The surface this nanobody covers is made of two helical stretches and their adjoining loops, with a mix of charged, polar and hydrophobic side chains. It belongs to the UPF0250 protein E4656_11525 from Oceanospirillales, and the sequence used may be a single domain of that protein.

Target: MNEQPRPEIEFPCADYPIKVVGDAGQNFRSQVVTVLERLAVEFSDSMREAPSRNGRFVSLTIFITAEHEEQLKDINGQLRRLDCVRMVL

Starting nanobody: QVQLQESGGGLVQAGGSLRLSCAASAAISDFYILGWYRQAPGKERAAAAAALSSGNTSAADSVKGRFTISRDNAKNTVYLQMNSLKPEDTAVYYCAAFRGYYDENDYWGQGTQVTVSS

In silico complex, binder last:
């Protein structure tokens, strides 16, 4: 059984992708953006939004400059507090 | 109800420094996010720097290395040390506190003007 090596992430890491999956509607995108703004996390205007296969969920891919691993944990934790968010990758 | 009061703004030459203070009427350890947010003329309000309850901080790319947020829990005060100031840092600076679960109870100060002359 071959283990793949974990990618080494050097910080700061530009264009780090964060994927957020949540309920379609109810200002999903604007709520996610509000959390990032409160955390003083800058993100690219080139974020991508895509519906799920059945259209019930939406995913949002956001690109940030990640400064350290604990920042990623903090972002994850705050995003998961939103009622409309189902998963953060 | 939490009240936030900013101080320390003013006029400063480019390259100079200022320290903004934000006094809170409640223990600042009770908030998940404490931060400084600024609104330049003709622009939307944007985050400058934030401190999380974890102790970690973050700052906008435009101010990284120049602005440092810190706290003094004994004084219930949050600070923004602003170094190497540029004219584009001219804005009204607001202190804000967020409890995470109480979005409708977000607390904002009245703002303090920072003007950086060239």
């Amino acid at each position: 059984m071959n283990e793949q090596p974990r990618p080494e992430i050097e910080f700061p890491c530009a264009d780090y992708p964060i994927k957020v999956v949540g309920d379609a509607g109810q200002n999903f995108r604007s709520q996610v953006v509000t959390v990032l703004e409160r955390l003083a996390v800058e993100f690219s205007d080139s974020m991508r939004e895509a519906p799920s296969r059945n259209g019930r969920f939406v995913s949002l891919t956001i690109f940030i400059t990640a400064e350290h691993e604990e920042q990623l944990k903090d972002i994850n934790g705050q995003l998961r507090r939103l009622d409309c968010v189902r998963m953060v990758l | 109800q939490v009240q936030l009061q900013e101080s320390g703004g003013g006029l400063v030459q480019a390259g100079g420094s200022l320290r903004l203070s934000c006094a809170a009427s409640a223990a600042i350890s009770d908030f998940y996010i404490l931060g400084w947010y600024r609104q330049a003329p003709g622009k939307e309000r944007a985050a400058a720097a934030a401190a999380l309850s974890s102790g970690n901080t973050s700052a906008a790319d435009s101010v990284k290395g120049r602005f440092t947020i810190s706290r003094d829990n004994a004084k219930n005060t949050v600070y923004l040390q602003m170094n190497s100031l540029k004219p584009e840092d001219t804005a009204v600076y607001y202190c804000a506190a967020f409890r995470g679960y109480y979005d409708e109870n977000d607390y904002w100060g009245q703002g303090t003007q920072v003007t950086v002359s060239s």

All structures and binding changes here are computed, and none is measured in the lab. Residues are numbered sequentially along each chain, not by an antibody scheme. The starting design, which the prediction cannot place reliably on the target, is the first point of comparison.

## Variant 1: positions 98 and 103

With tyrosine in place of Phe98 and glutamate in place of Asp103, both in CDR3, predicted affinity stands below that of the starting design. One replacement adds a hydroxyl and the other lengthens an acidic side chain. The pose is uncertain before and after, so contacts cannot explain the decline.

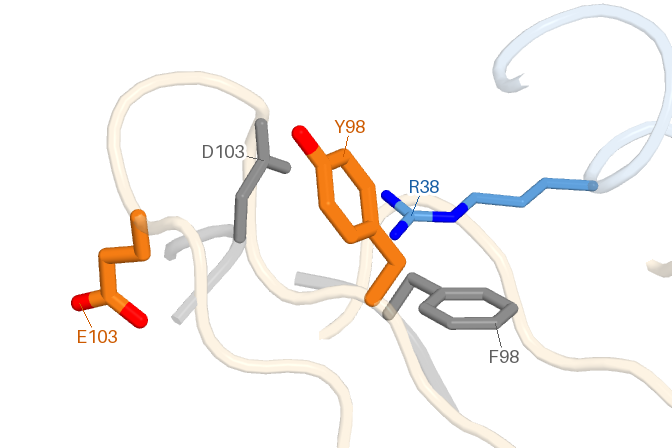
Tyrosine in place of Phe98 and glutamate in place of Asp103 near target Arg38, with old side chains gray, new ones orange and target residues blue. In every panel, a dashed line is a polar contact in that particular model; only those that persist from model to model count as bonds in the text.

## Variant 2: positions 58 and 59

The variant with glycine in place of Ser58 and tyrosine in place of Ala59 is predicted to bind less strongly. It loosens the CDR2 backbone and adds a large ring next door, but still finds no dependable position on the target.

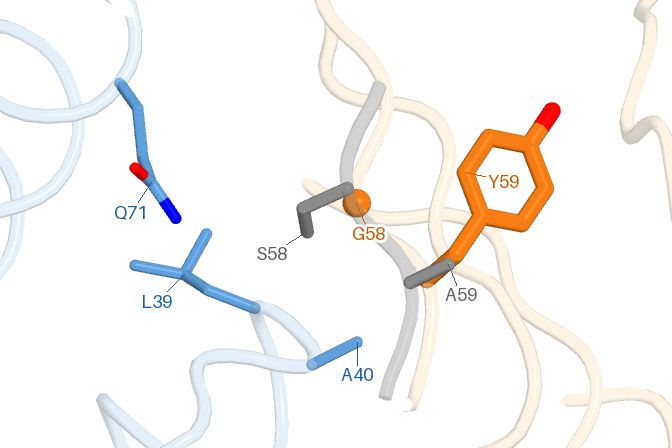
Glycine in place of Ser58 and tyrosine in place of Ala59, with target Leu39, Ala40 and Gln71.

## Variant 3: position 58

When alanine in place of Ser58 is introduced alone, modelled binding declines. This removes just a hydroxyl from CDR2, and with the pose still unsettled, no particular contact can be blamed.

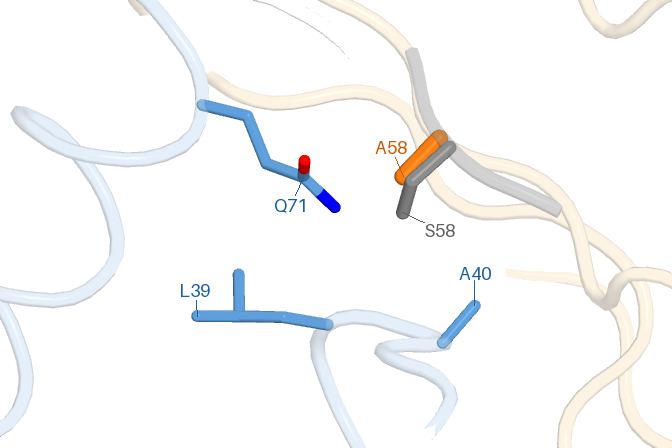
Alanine in place of Ser58, with target Leu39, Ala40 and Gln71.

## Variant 4: positions 56 and 98

Glutamine in place of Asn56 in CDR2, together with tryptophan in place of Phe98 in CDR3, is expected to make the binder stick less tightly. Both side chains grow while keeping their character, and the placement remains too doubtful to interpret. The starting design is still the best design so far.

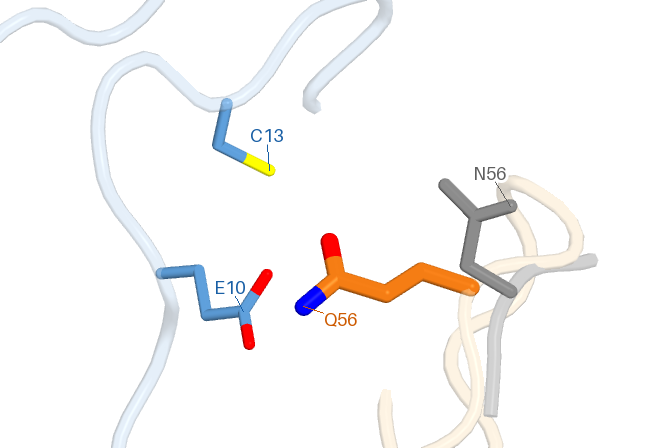
Glutamine in place of Asn56, with target Glu10 and Cys13 and the old binder laid onto the new pose.

## Variant 5: position 52

Versus the starting design, serine in place of Leu52 binds better in the prediction. The binder now takes a defined position, with Ser52 of CDR2 hydrogen bonding to Asp74 on a target helix. A small hydroxyl side chain plausibly suits that carboxylate better than a bulky, nonpolar leucine. Ser52 is carried forward.

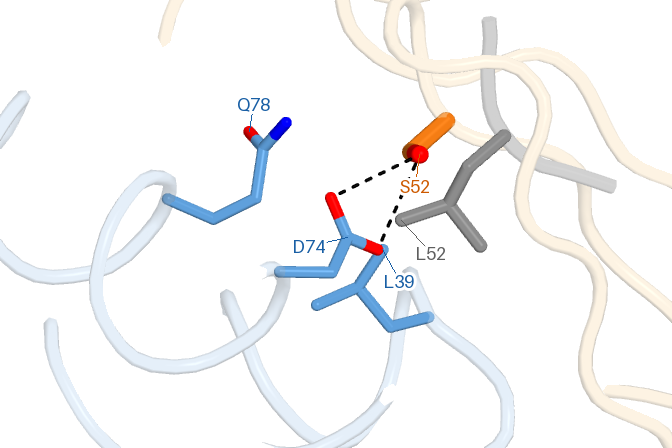
Serine in place of Leu52, with target Leu39, Asp74 and Gln78.

## Variant 6: positions 32 and 50

With asparagine in place of Tyr32 and isoleucine in place of Ala50, the target is predicted to be bound far worse than by the best design so far. Before the change, Tyr32 of CDR1 lies against and hydrogen bonds to target Arg81, while Ala50 of CDR2 rests on target Leu39. Afterwards the pose is uncertain. Losing the ring, crowding Leu39, or both could be responsible.

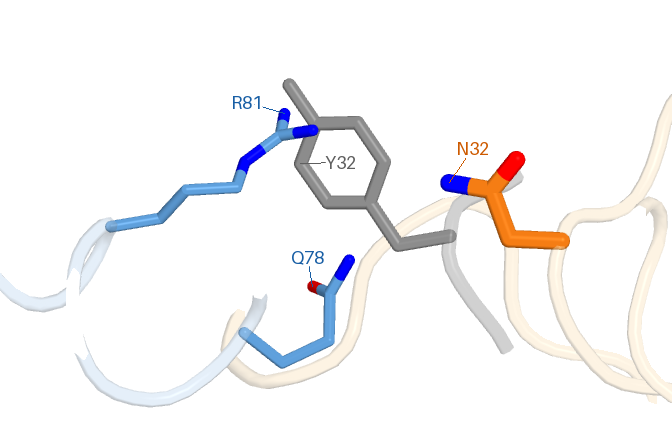
Asparagine in place of Tyr32, with target Gln78 and Arg81.

## Variant 7: positions 53 and 100

With histidine in place of Ser53 and valine in place of Gly100, computed affinity stands far below that of the best design so far. Ser53 of CDR2 only grazes target Gln78 and Arg81, whereas Gly100 of CDR3 hydrogen bonds through its backbone to target Arg38. The variant has no reliable placement. Valine may forbid a backbone shape that glycine allows, though histidine could contribute too.

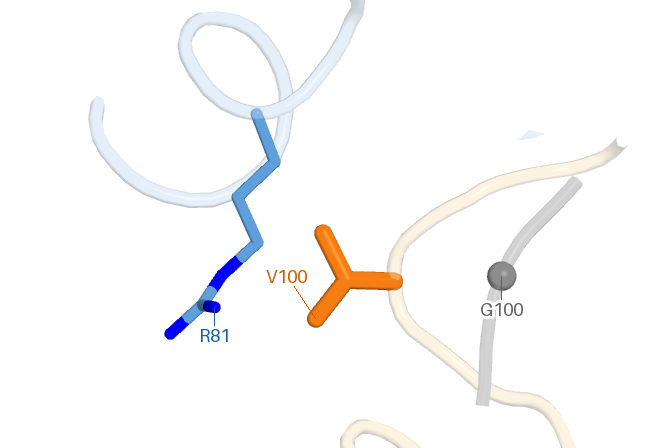
Valine in place of Gly100, with target Arg81 and the variant laid onto the earlier design's pose.

## Variant 8: positions 32 and 56

The variant with phenylalanine in place of Tyr32 and leucine in place of Asn56 is predicted to bind much less strongly. Binder Tyr32 hydrogen bonds to target Arg81, and binder Asn56 hydrogen bonds to the backbone of target Glu70 while lying against Asp74. Neither new side chain can form such bonds, which may be why the pose becomes uncertain.

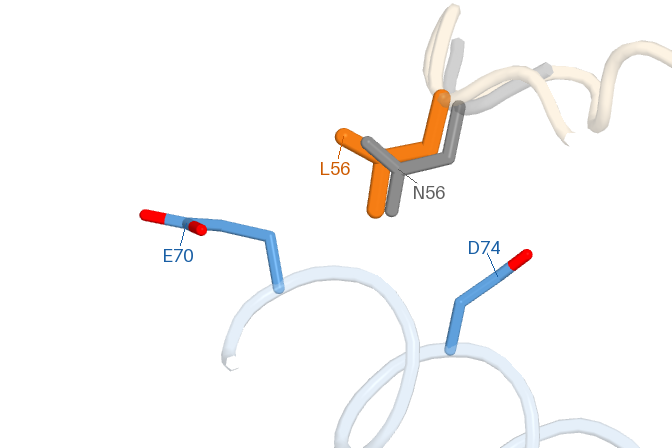
Leucine in place of Asn56, with target Glu70 and Asp74.

## Variant 9: positions 50 and 53

When tyrosine in place of Ala50 and glutamate in place of Ser53 are introduced into CDR2, modelled binding declines sharply. The defined pose goes, and with it the contact between binder Ala50 and target Leu39. A ring may not fit where a methyl group sits, and glutamate adds negative charge to a loop that meets target Asp74. These effects cannot be separated here.

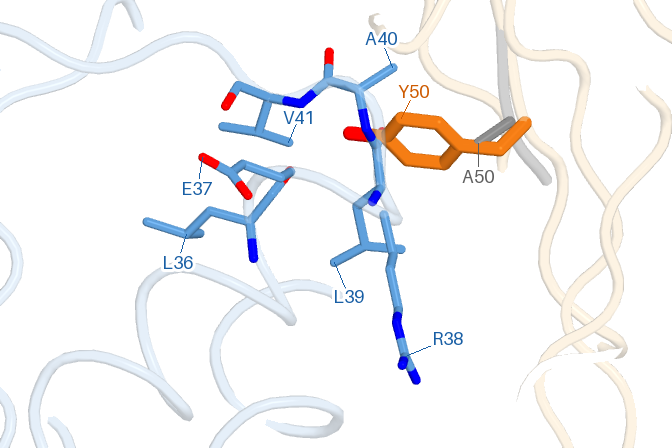
Tyrosine in place of Ala50, with target Leu36 through Val41 and the variant laid onto the earlier design's pose.

## Variant 10: position 59

Put simply, phenylalanine in place of Ala59 is expected to make this binder stick far less tightly. The CDR2 alanine only brushes Ala40 in a target loop, yet with phenylalanine the binder cannot be placed with confidence. So light a contact explains little, though the ring may crowd the loop or disturb the binder itself.

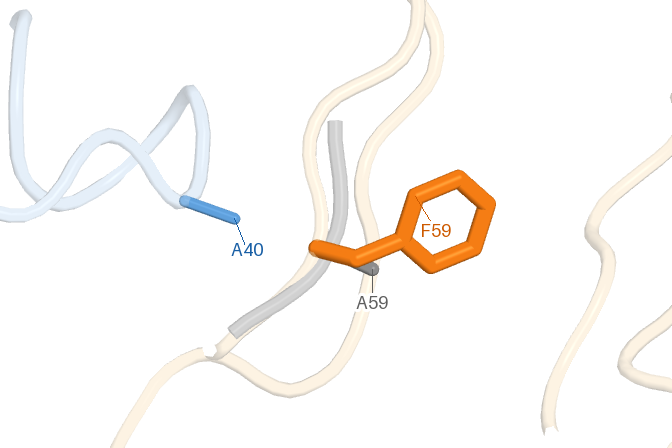
Phenylalanine in place of Ala59, with target Ala40 and the variant laid onto the earlier design's pose.

## Variant 11: position 101

Versus the best design so far, glutamate in place of Tyr101 binds far worse in the prediction. The CDR3 tyrosine lies against target Val35 and Leu82, and the glutamate variant has no settled pose. These nonpolar side chains offer nothing to offset the cost of stripping water from a carboxylate, a likely reason for the loss.

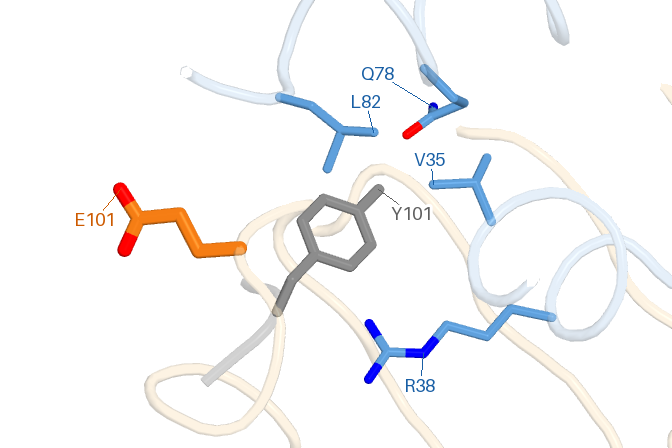
Glutamate in place of Tyr101, with target Val35, Arg38, Gln78 and Leu82.

## Variant 12: position 52

With tyrosine in place of Ser52, the target is expected to be bound worse than by the best design so far. Serine's hydrogen bond to target Asp74 goes as the pose turns uncertain. Tyrosine has a hydroxyl too, but holds it much farther from the backbone, so this position seems to need small size as well as polarity.

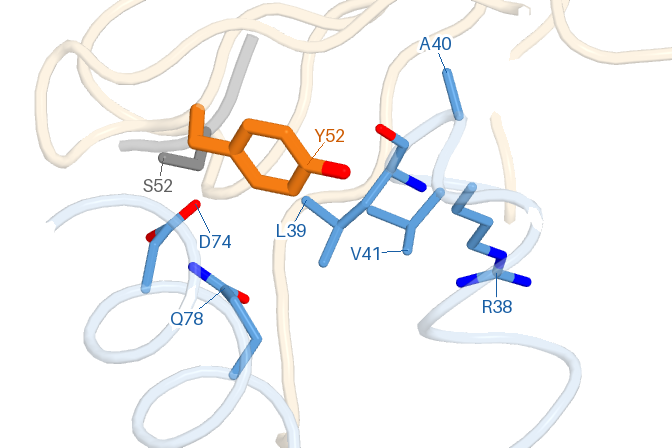
Tyrosine in place of Ser52, with target Leu39, Asp74 and Gln78 and the variant laid onto the earlier design's pose.

## Variant 13: positions 52 and 54

With tyrosine in place of Ser52 and isoleucine in place of Ser54, predicted affinity stands far below that of the best design so far. Both CDR2 serines hydrogen bond to target Asp74, and without them no clear pose emerges. The drop exceeds that for tyrosine alone, suggesting that Ser54 makes its own contribution.

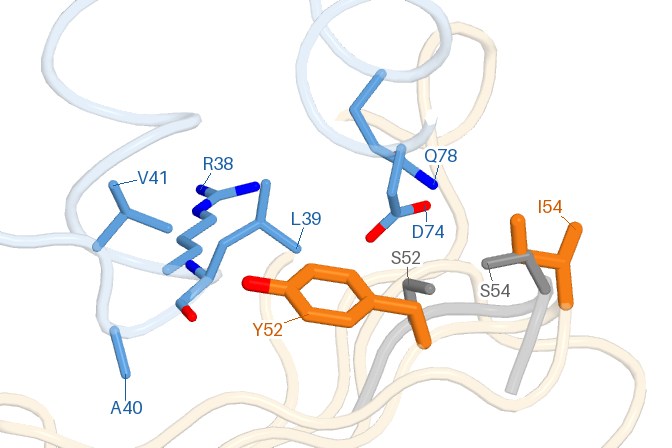
Tyrosine in place of Ser52 and isoleucine in place of Ser54 near target Asp74 and Gln78, with the variant laid onto the earlier design's pose.

## Variant 14: positions 58 and 101

The variant with asparagine in place of Ser58 and phenylalanine in place of Tyr101 is predicted to bind much more strongly. In CDR2, Ser58 simply rests against target Ala40. Asn58 keeps that contact, reaches Val41, and hydrogen bonds to Gln71 and the backbone of Leu39. In CDR3, Phe101 stays against target Leu82 but leaves Val35. Elsewhere, binder Asp61 is no longer close to the like-charged target Glu67.

An amide both donates and accepts hydrogen bonds, so asparagine looks well suited to this loop, although neither replacement is tested alone. Both are carried forward.

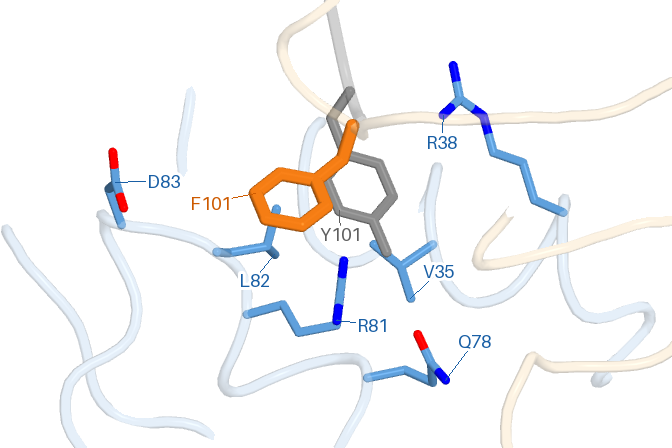
Phenylalanine in place of Tyr101, with target Val35, Arg38 and Leu82.

## Variant 15: position 101

When methionine in place of Phe101 is introduced, modelled binding holds about steady. Phenylalanine touches target Leu82, and methionine touches both Leu82 and Val35. This suggests that the patch needs a sizeable hydrophobic partner, not necessarily an aromatic one. The best design so far keeps Phe101.

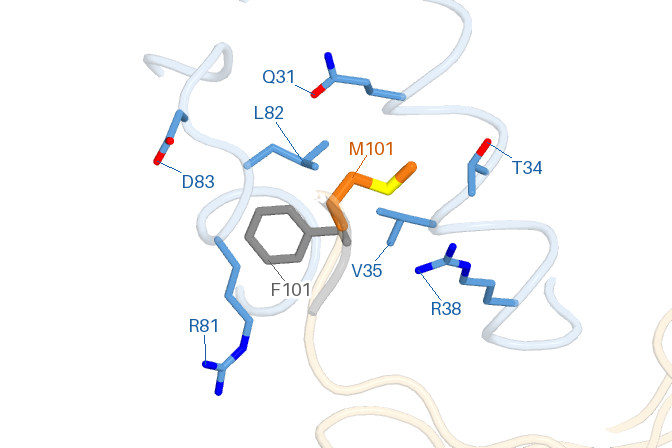
Methionine in place of Phe101, with target Gln31, Thr34, Val35 and Leu82.

## Variant 16: position 50

Valine in place of Ala50 is expected to make the binder stick far less tightly. Valine keeps alanine's contact with target Leu39 and adds Ala40, but its neighbours rearrange. Binder Asn58 loses Val41 and its hydrogen bond to Gln71, and binder Ile33 trades Arg38 for Gln78. Binder Asn56 gains contact with His68 and a hydrogen bond to Asp74, evidently without making up the loss.

The extra bulk probably pushes the binder out of its better fit. That agrees with the earlier pairs containing isoleucine or tyrosine here.

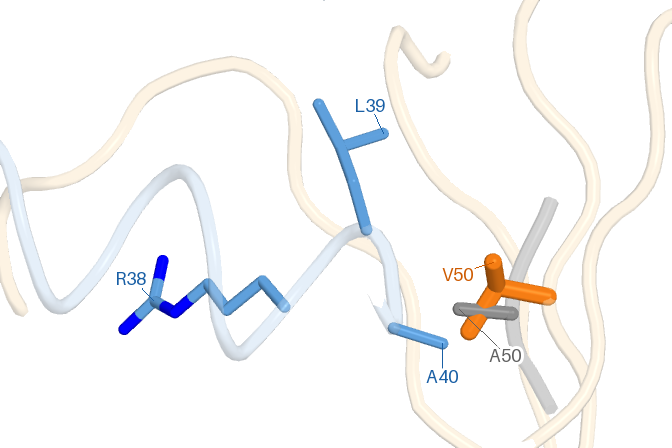
Valine in place of Ala50, with target Arg38, Leu39 and Ala40.

## Variant 17: positions 52 and 54

Versus the best design so far, alanine in place of Ser52 with arginine in place of Ser54 binds far worse in the prediction. The serines' hydrogen bonds to target Asp74 disappear along with the defined pose. Arginine could in principle pair with aspartate, but it may be too long for this spot, and alanine has no hydroxyl to offer.

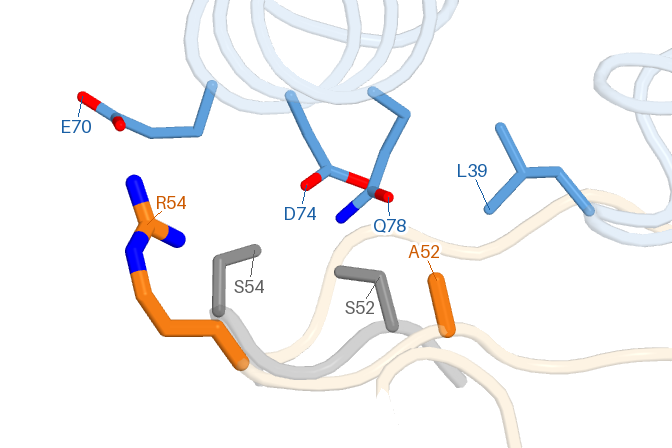
Alanine in place of Ser52 and arginine in place of Ser54 near target Glu70 and Asp74, with the variant laid onto the earlier design's pose.

## Variant 18: positions 32 and 99

With aspartate in place of Tyr32 and lysine in place of Arg99, the target is predicted to be bound better than by the best design so far. In that design, Tyr32 lies against target Arg81 and hydrogen bonds to target Arg38. Asp32 gives up that bond but stays against Arg81 and forms a salt bridge with it. Position 99 in CDR3 makes no lasting target contact with either side chain. The charge pair is the more visible explanation, but lysine may also play a part. Both replacements are carried forward.

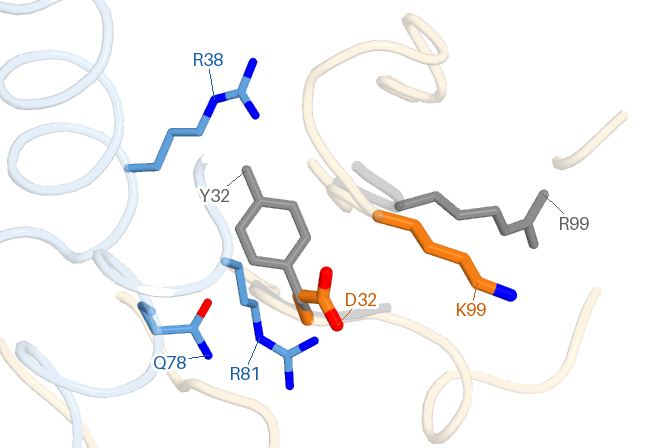
Aspartate in place of Tyr32 and lysine in place of Arg99, with target Arg38, Gln78 and Arg81.

## Variant 19: positions 33 and 106

With lysine in place of Ile33 and leucine in place of Asp106, computed affinity stands far below that of the best design so far. Ile33 of CDR1 nestles against target Arg38 and Leu39, and Asp106 of CDR3 forms a salt bridge with Arg38. The variant cannot be placed reliably. Bringing a positive charge near the arginine and removing its acidic partner could each do harm.

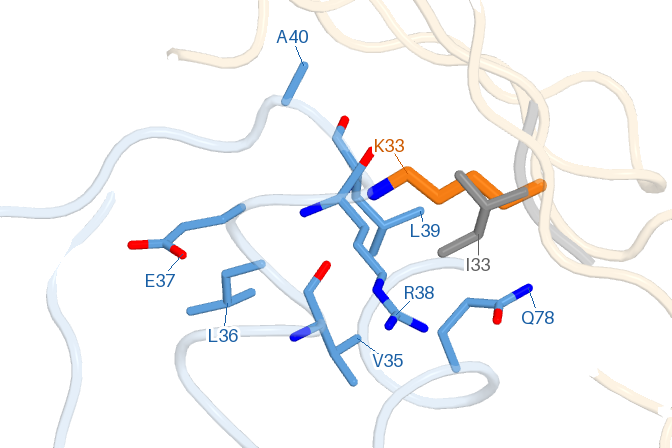
Lysine in place of Ile33, with target Val35, Arg38 and Leu39 and the variant laid onto the earlier design's pose.

## The resulting design

The best design overall is variant 18, which differs from the start at Asp32, Ser52, Asn58, Lys99 and Phe101. Its modelled interface is confident, and it is predicted to bind far better than the starting nanobody.

Final sequence: QVQLQESGGGLVQAGGSLRLSCAASAAISDFDILGWYRQAPGKERAAAAAASSSGNTNAADSVKGRFTISRDNAKNTVYLQMNSLKPEDTAVYYCAAFKGFYDENDYWGQGTQVTVSS

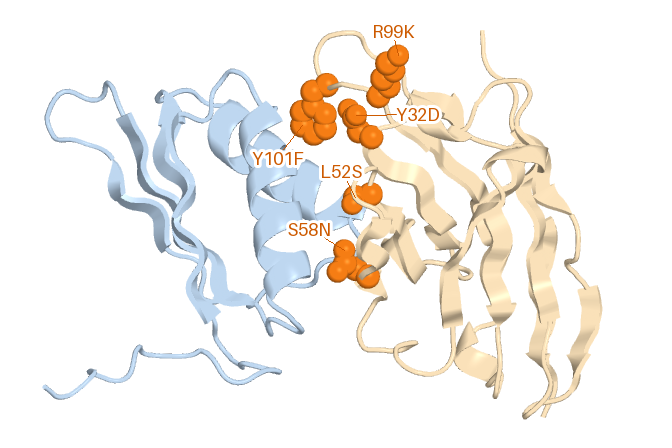
The whole final complex, with the target pale blue, the binder pale orange and the side chains that differ from the start as orange spheres.

## What this target wants from a binder

The predictions favor short hydrogen-bonding side chains in CDR2. Binder Ser52 and Ser54 engage target Asp74, Asn56 meets the backbone of Glu70, and Asn58 links Gln71 with the backbone of Leu39. Position 50, against target Leu39, does best as a small alanine.

The target's arginines are matched by acids, with binder Asp32 at Arg81 and Asp106 at Arg38. Binder Ile33, Phe98 and the framework residue Tyr37 also gather around Arg38. Position 101 favors a hydrophobic side chain, phenylalanine or methionine, against target Leu82, and in the final design Phe101 also reaches Gln31 and Thr34. Further framework contacts include Ala47 against target Ala40 and a salt bridge from Lys64 to target Glu67, while binder Asp61 hydrogen bonds through its backbone to target Glu42 despite their like charges.

The predictions argue most directly against extra bulk at binder positions 50, 52 and 59 and against an acid at 101. Less certainly, because these replacements come in pairs, they argue against removing the polar groups at 54 and 56, replacing Gly100, or offering target Arg38 a positive neighbour while taking away its acidic partner.